The site on this cytosolic protein from Bacilli poses a mixed chemical problem. Exposed strands offer backbone hydrogen bonds and hydrophobic side chains, with charged and hydroxyl-bearing residues close by, so a binder has to cover the greasy surface without stranding the polar groups. The binder here is a nanobody, numbered sequentially along its chain rather than by an antibody scheme. All structures and binding outcomes are computed predictions, untested by experiment.

Target sequence: MKGGGHGQSNIDFLKENGFEVNIEKTYPNGVRTGNVPHHKTPSKRTGTGQSWLPENWTSKDIETAGQQIASQPNFASAKNGEVIFGDYNGVRVGVIKTDGKIGTIFPDGTKQP

Starting nanobody: ELQLVESGGGLVQAGGSLTVSCAASGRISFIGYMGWSRQAPGKERELVAGILSNAITKYADSVKGRFTISRDNAKNTLYLQMNSLKPEDTAMYYCAALKSGDVVRFSADGFDYWGQGTQVTVSG

Computed backbone of the complex, before any changes:
Amino acid sequence: MKGGGHGQSNIDFLKENGFEVNIEKTYPNGVRTGNVPHHKTPSKRTGTGQSWLPENWTSKDIETAGQQIASQPNFASAKNGEVIFGDYNGVRVGVIKTDGKIGTIFPDGTKQP
Amino acid sequence: ELQLVESGGGLVQAGGSLTVSCAASGRISFIGYMGWSRQAPGKERELVAGILSNAITKYADSVKGRFTISRDNAKNTLYLQMNSLKPEDTAMYYCAALKSGDVVRFSADGFDYWGQGTQVTVSG
Repeated sequence: MKGGGHGQSNIDFLKENGFEVNIEKTYPNGVRTGNVPHHKTPSKRTGTGQSWLPENWTSKDIETAGQQIASQPNFASAKNGEVIFGDYNGVRVGVIKTDGKIGTIFPDGTKQP
Repeated sequence: ELQLVESGGGLVQAGGSLTVSCAASGRISFIGYMGWSRQAPGKERELVAGILSNAITKYADSVKGRFTISRDNAKNTLYLQMNSLKPEDTAMYYCAALKSGDVVRFSADGFDYWGQGTQVTVSG
């Protein structure tokens, strides 16, 4: 997923394209929150409006986390557009249910173990 | 205790724009999900827009493309920019929040905390 997502590849893409990326907080488990001042989305420009999964998580780690959250009973009962949180490898991860399936996978920017 | 106070409502002509704001105060150390709902006279309360702390947003179909939700986590303030307003947007607009939970629902019932509301009236 080039140009998007909540992993290190998103940070790398932003920096490669000249965007400033500010990391305001790093949780002990490696989850990072911050902002991108020139982001098209105003709420992501300041403070902790953007979050990223730990730097060492690969695309496969992120996909596996999403699959684990999607296996929870509360994901099966969720409606499209709802967000389900769960834990994977010590990280609190959210998944948006989209068209009955895994959509966006992202870290909880306000609560980590 | 978390408190939510809306402001910025008023009377506006159809086609116009208005921004409503919501200030969060009190016990605000952790707010994962905020949103705006509205209730018109004689109608059920409906979700207008929601936003997560990481700026992921959702909108009701009736406002998509016209309304923009945003939050300033540093000021603990939630905004709703409303453009191209229509008479059917007339309602009491309520700020809402969910401090934590394993499921975030995009519905009027998906929040634990509510403000007192601010009236938006769109005239013809």

At the start, CDR3 runs along a target strand, pairing the backbones of its Asp102 and Val104 with target Phe85 and Val83. Leu52, Asn54 and Ile56 of CDR2 gather around target Phe106, which is distinct from the binder's own Phe106. Each mutant is made from the running best and compared with it.

The mutant F30Y, N54Y, F106T is predicted to bind worse than the start. Before the edits, binder Phe30 lies against target Thr110 and Lys111, Asn54 against target Phe106, and binder Phe106 against target Gly81. The edits add bulk at two of these spots and remove a ring from the third, but no reliable pose emerges to show which matters.

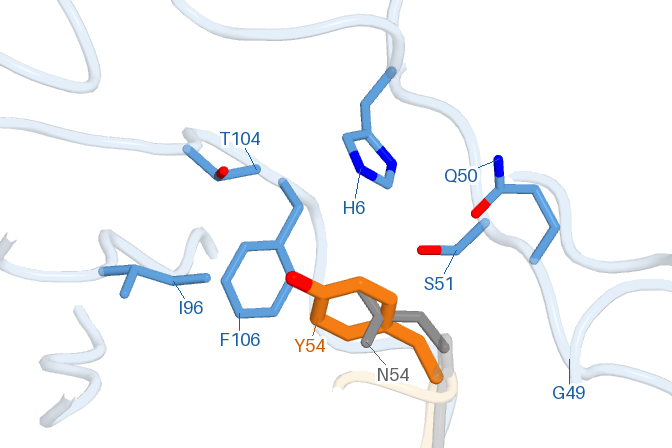
N54Y with target Gln50, Ile96 and Phe106, showing the old side chain in gray, the new in orange and target residues in blue. Here and below, any dashes link polar atoms that lie close in one sampled model; the text follows the consensus of the predictions, so the two can differ.

With S53T and D102F, predicted binding is far worse. Binder Ser53 only grazes the target, whereas Asp102 forms a salt bridge with target Arg92. A phenyl ring cannot replace that charge pair, which is the likelier cause, though the mutant cannot be placed with confidence.

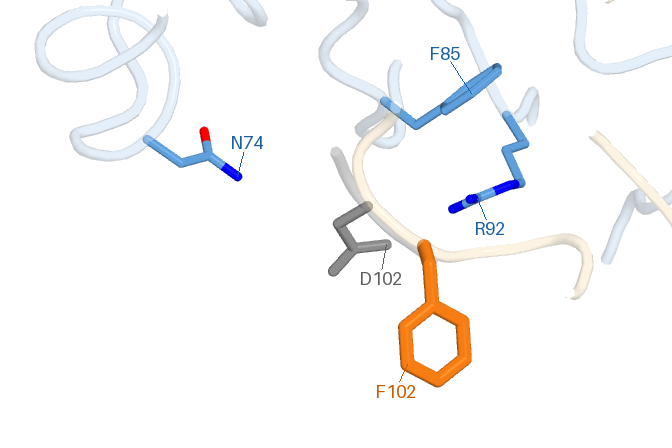
D102F laid onto the earlier pose, with target Asn74, Phe85 and Arg92.

Together, N54H and D102Q are predicted to bind worse. The pose is uncertain, so it is unknown whether histidine keeps the contact that Asn54 has with target Phe106. Glutamine is polar but neutral, and cannot form a salt bridge with target Arg92.

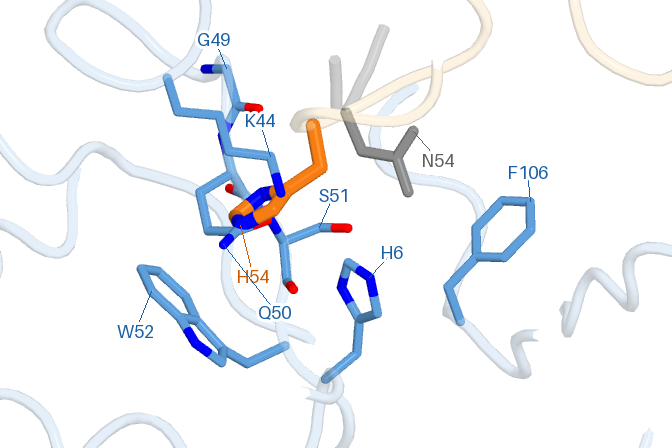
N54H laid onto the earlier pose, with target Gly49, Gln50 and Phe106.

Pairing N54H with G101S gives a mutant predicted to bind better, and it becomes the running best. Binder His54 leaves target Phe106 to hydrogen-bond with target Thr48 and rest against Thr48, Gly49 and Thr110. Binder Ser101 keeps the backbone bond to target Arg92, and Leu52 takes over from Val104 in packing against target Val83. Either edit may supply the gain, but the tolerance of histidine here points to D102Q as the previous mutant's liability.

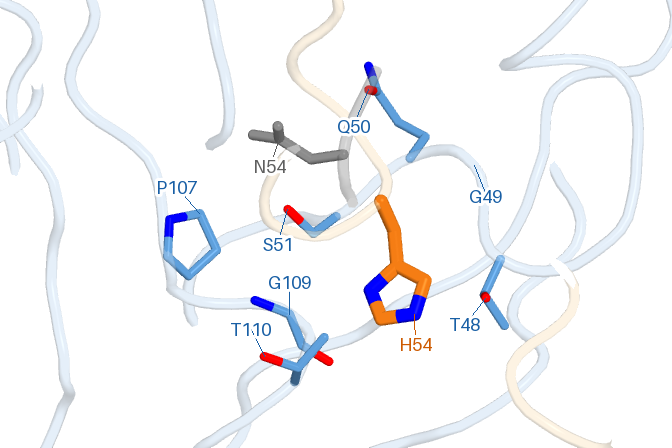
N54H with target Thr48, Gly49 and Thr110.

The combination G32T, L52F, F106V is predicted to bind far worse. In the running best, binder Leu52 nestles among target Val83, Phe85 and Phe106, binder Phe106 covers target Gly81 and Val83, and Gly32 hardly reaches the target. A ring at 52 may crowd the hydrophobic patch and valine at 106 may fall short, but there is no dependable pose to check either idea.

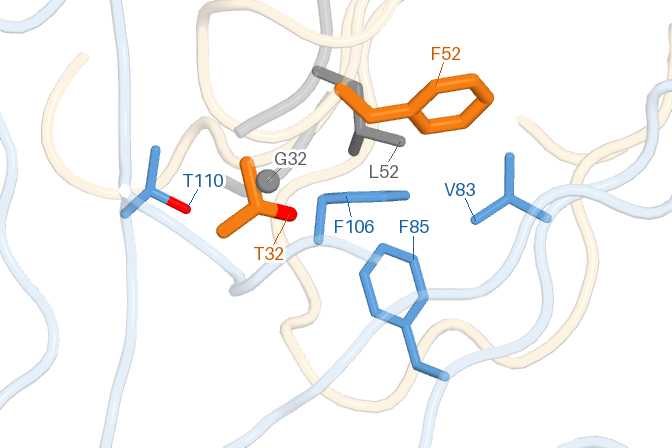
L52F and G32T with target Val83, Phe85, Phe106 and Thr110.

For I56V with S100Q, the prediction is worse binding. One carbon shorter, binder Val56 still reaches target Ile96 but loses target Phe106. Binder Gln100 gains a hydrogen bond to target Thr110 and leans on Lys111, while binder Phe30 loses its own contact with that lysine. The new polar contact apparently does not repay the packing lost here and elsewhere.

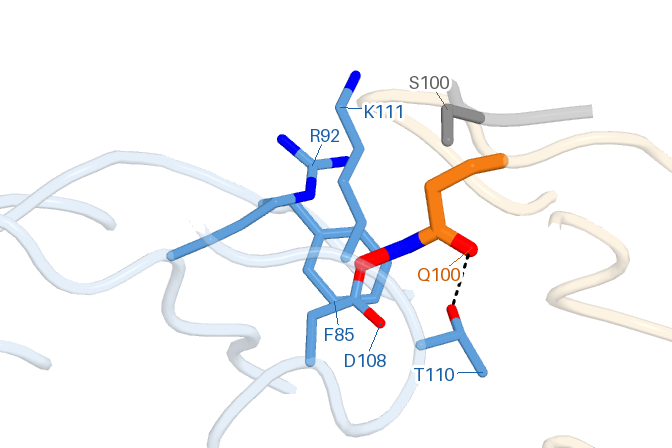
S100Q with target Asp108, Thr110 and Lys111.

Making I31F, S53G and D102G at once leaves predicted binding far worse, with no trustworthy pose. Binder Ile31 has little contact to lose. The two glycines, however, remove the side chains of Ser53, which hydrogen-bonds to target Asp108 in the running best, and of Asp102, the partner of target Arg92. They may also loosen both loops.

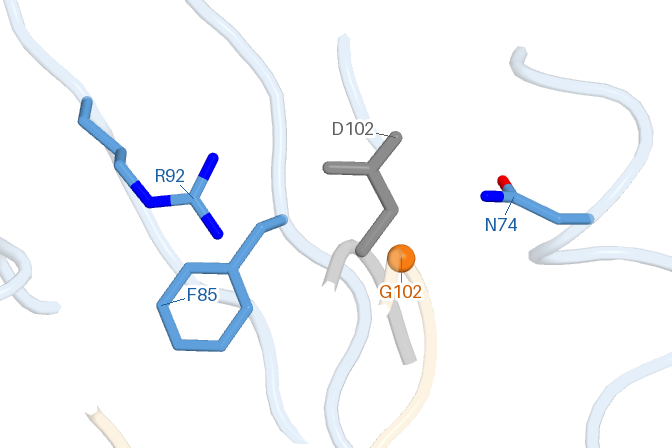
D102G with target Asn74, Phe85 and Arg92.

The mutant F30S, G32I is predicted to bind better, and both edits carry forward. Binder Ser30 trades packing against target Lys111 for a hydrogen bond to the backbone of Thr110. Binder Ile32 reaches target Phe85, which glycine does not, plausibly burying more of that ring. Elsewhere, binder His54 shifts toward target Phe106 as Ile56 leaves it, and framework Arg71 regains a backbone bond to target Ser43. The two edits cannot be credited separately.

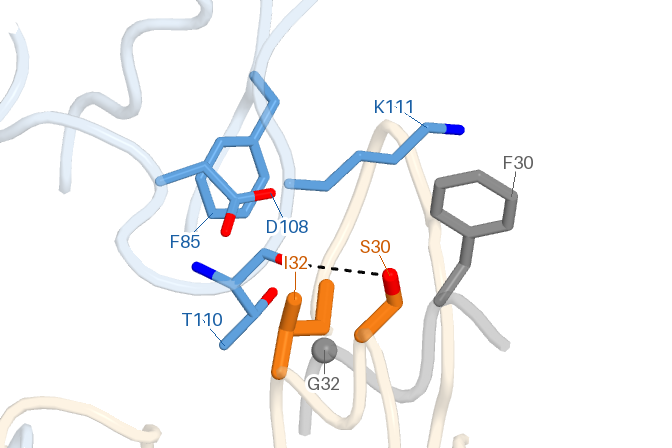
G32I and F30S with target Phe85, Asp108, Thr110 and Lys111.

S30L plus F106Y is predicted to bind worse. Binder Tyr106 gains packing and a hydrogen bond at the backbone of target Gly81. Leucine at 30, lacking a hydroxyl, gives up the bond to target Thr110, and the link from binder Arg71 to target Ser43 also goes. These losses seem to outweigh what the tyrosine adds.

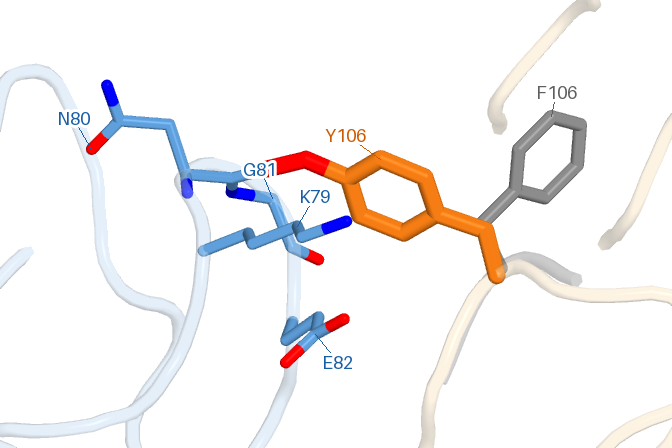
F106Y with target Asn80, Gly81 and Glu82.

Far worse binding is predicted for H54E with V103L. Beforehand, binder His54 rests on target Gln50 and Phe106, and Val103 on target Asn74 and Ile84. A carboxylate beside an aromatic ring may be costly to desolvate, and leucine suits an extended strand less well than beta-branched valine. With the pose unresolved, both remain possibilities.

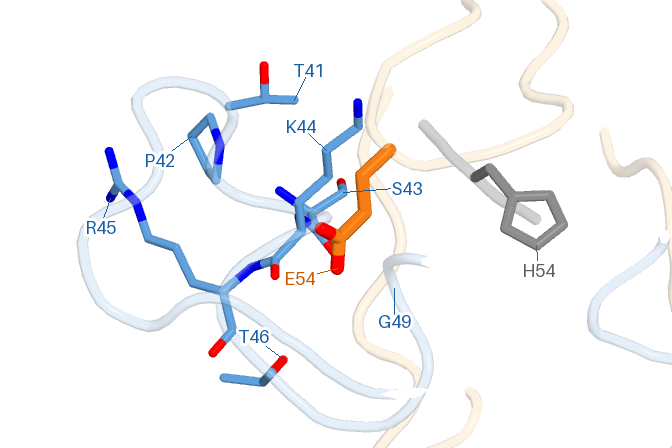
H54E laid onto the earlier pose, with target Ser43, Lys44 and Gly49.

With H54N, S101G and V104I, the nanobody is predicted to bind better, making this the running best. The first two edits restore starting residues, with Asn54 against target Phe106 and Gly101 bonded through its backbone to target Arg92. Binder Ile104 keeps its backbone pairing and packing with target Val83 and now also reaches Phe85. That extra burial is a plausible source of the gain, though it is not isolated: binder Ile56 also returns to target Phe106, and framework Asn73 bonds to target Thr48.

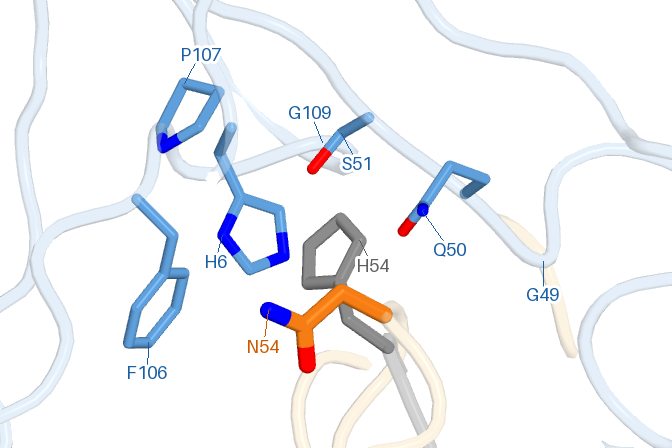
H54N with target Gly49, Gln50 and Phe106.

D102E and V103Y yield a mutant predicted to bind far worse, and its placement is unclear. Glutamate keeps the charge but may overshoot target Arg92, while tyrosine may be too large for the valine's spot by target Asn74 and Ile84. Keeping an acid at 102 is not enough in this pairing.

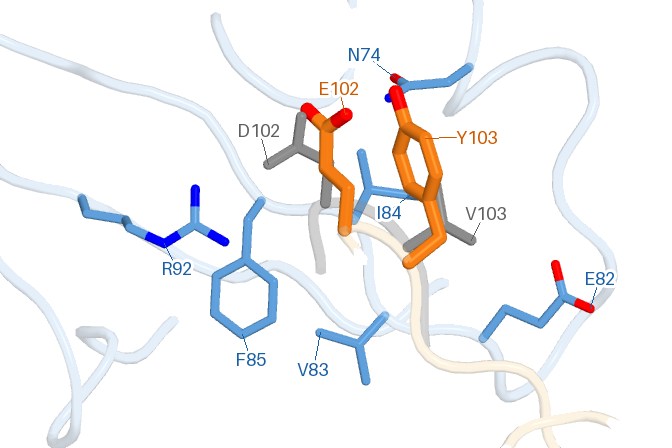
V103Y and D102E laid onto the earlier pose, with target Asn74, Ile84 and Arg92.

Predicted binding for S30Y, N54M, I104H is far worse. Binder Ser30 only brushes the target by now, while Asn54 meets target Phe106 and Ile104 covers target Val83 and Phe85. A polar imidazole is probably a poor match for that hydrophobic pair, but without a credible pose the blame cannot be assigned.

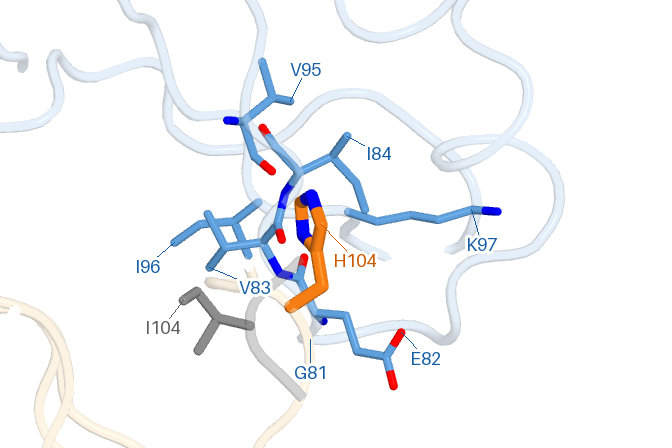
I104H laid onto the earlier pose, with target Val83, Ile84 and Ile96.

The pair A55T, V103L is predicted to bind far worse. Binder Leu103 abandons target Asn74 and Ile84 for Ala78. Binder Thr55 keeps target Lys44 but exchanges Ser43 for Gly49, and the framework bonds to target Ser43 and Thr48 disappear. Both mutants carrying V103L fall steeply, which casts suspicion on leucine, though it is never tested alone.

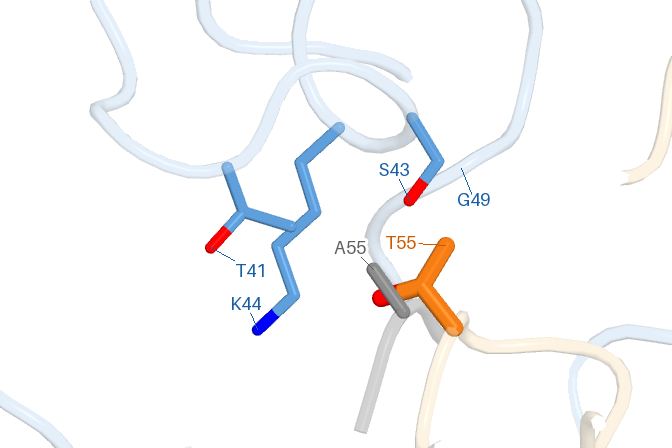
A55T with target Thr41, Ser43, Lys44 and Gly49.

S53N, N54H and F106N together make predicted binding far worse. The nanobody shifts, with His54 forming a backbone bond to target Lys44 and Asn106 bonding to target Asn80 and Glu82. The ring that covered target Gly81 and Glu82 is gone, binder Ala55 leaves target Ser43 and Lys44, and Ile56 leaves target Phe106. New hydrogen bonds, which must compete with water, appear a poor exchange for this packing.

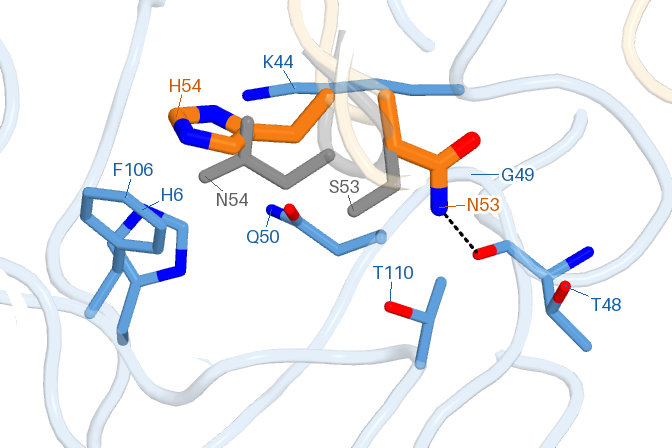
N54H and S53N with target Lys44, Thr48, Gly49 and Phe106.

The mutant S30D, I32Q, A55G is predicted to bind worse. Binder Asp30 stays at the margin, and Gln32 keeps contact with target Phe85 while adding a bond to Asp108. The visible loss is around binder position 55, where removing the methyl group gives up packing against target Ser43 and Lys44. Binder Arg71 also loses its bond to that serine.

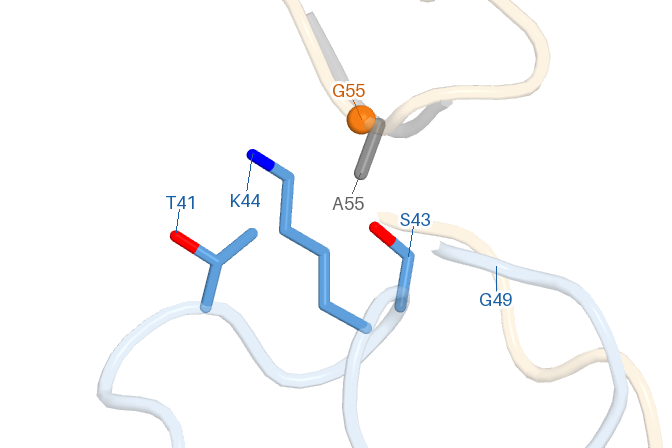
A55G with target Thr41, Ser43, Lys44 and Gly49.

With S30R and D102S, the prediction is far worse binding. Binder Ser102 retains the backbone pairing with target Phe85 but not the salt bridge to Arg92, and neighbouring Val103 loses target Asn74. Binder Arg30 touches target Thr110 but brings a positive charge near Lys111. Both edits look electrostatically unfavorable, and a new bond from binder Ser100 to target Asp108 does not compensate.

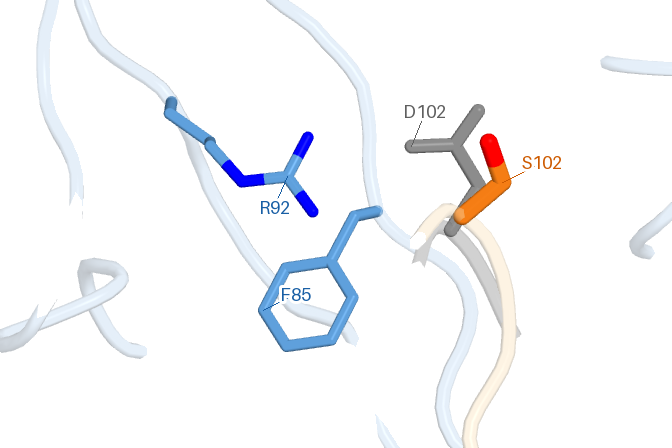
D102S with target Phe85 and Arg92.

L52Y combined with I104L is predicted to bind far worse and gives no reliable pose. Binder Leu52 sits against target Phe106, where tyrosine would add bulk and a hydroxyl. Leucine at 104 keeps the size of isoleucine but moves its branch, which may spoil the fit over target Val83 and Phe85.

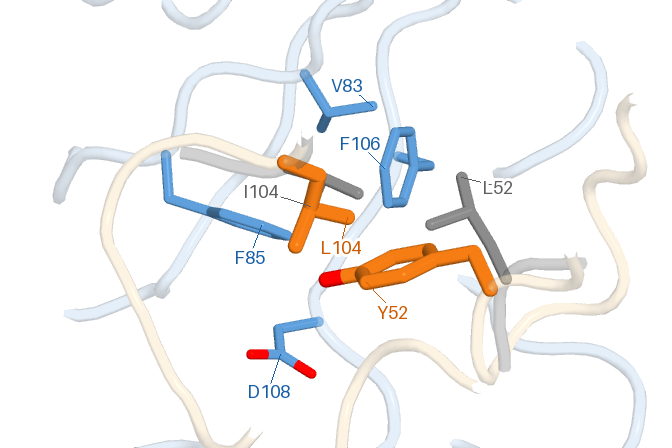
I104L and L52Y with target Val83, Phe85, Phe106 and Asp108.

The overall best is the mutant produced by H54N, S101G and V104I, which differs from the start by F30S, G32I and V104I. It is predicted to bind far better than the start, with moderate confidence in the modelled interface.

Final nanobody: ELQLVESGGGLVQAGGSLTVSCAASGRISSIIYMGWSRQAPGKERELVAGILSNAITKYADSVKGRFTISRDNAKNTLYLQMNSLKPEDTAMYYCAALKSGDVIRFSADGFDYWGQGTQVTVSG

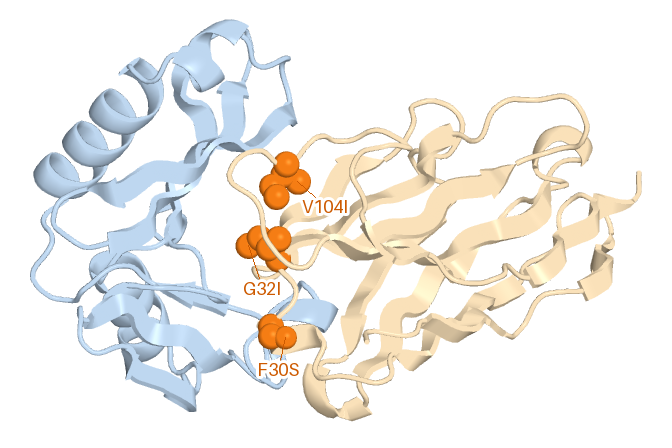
The whole final complex, with the target pale blue, the binder pale orange and side chains that differ from the start as orange spheres.

The predictions favor a CDR3 that pairs its backbone with target Val83 and Phe85, offering aspartate at 102 to target Arg92, compact valine at 103 to target Asn74 and Ile84, and phenylalanine at 106 to target Gly81 and Glu82. They favor aliphatic cover for the target's rings, with binder Ile32 and Ile104 on target Phe85, and Leu52 and Ile56 on target Phe106. Toward the rim, the preferred binders carry serine at 30, alanine at 55, and asparagine or histidine at 54. Because the edits come in groups, the cautions are inferences: avoid replacing binder Asp102, enlarging positions 52 or 103, placing positive charge near target Lys111, and trading hydrophobic packing for surface hydrogen bonds.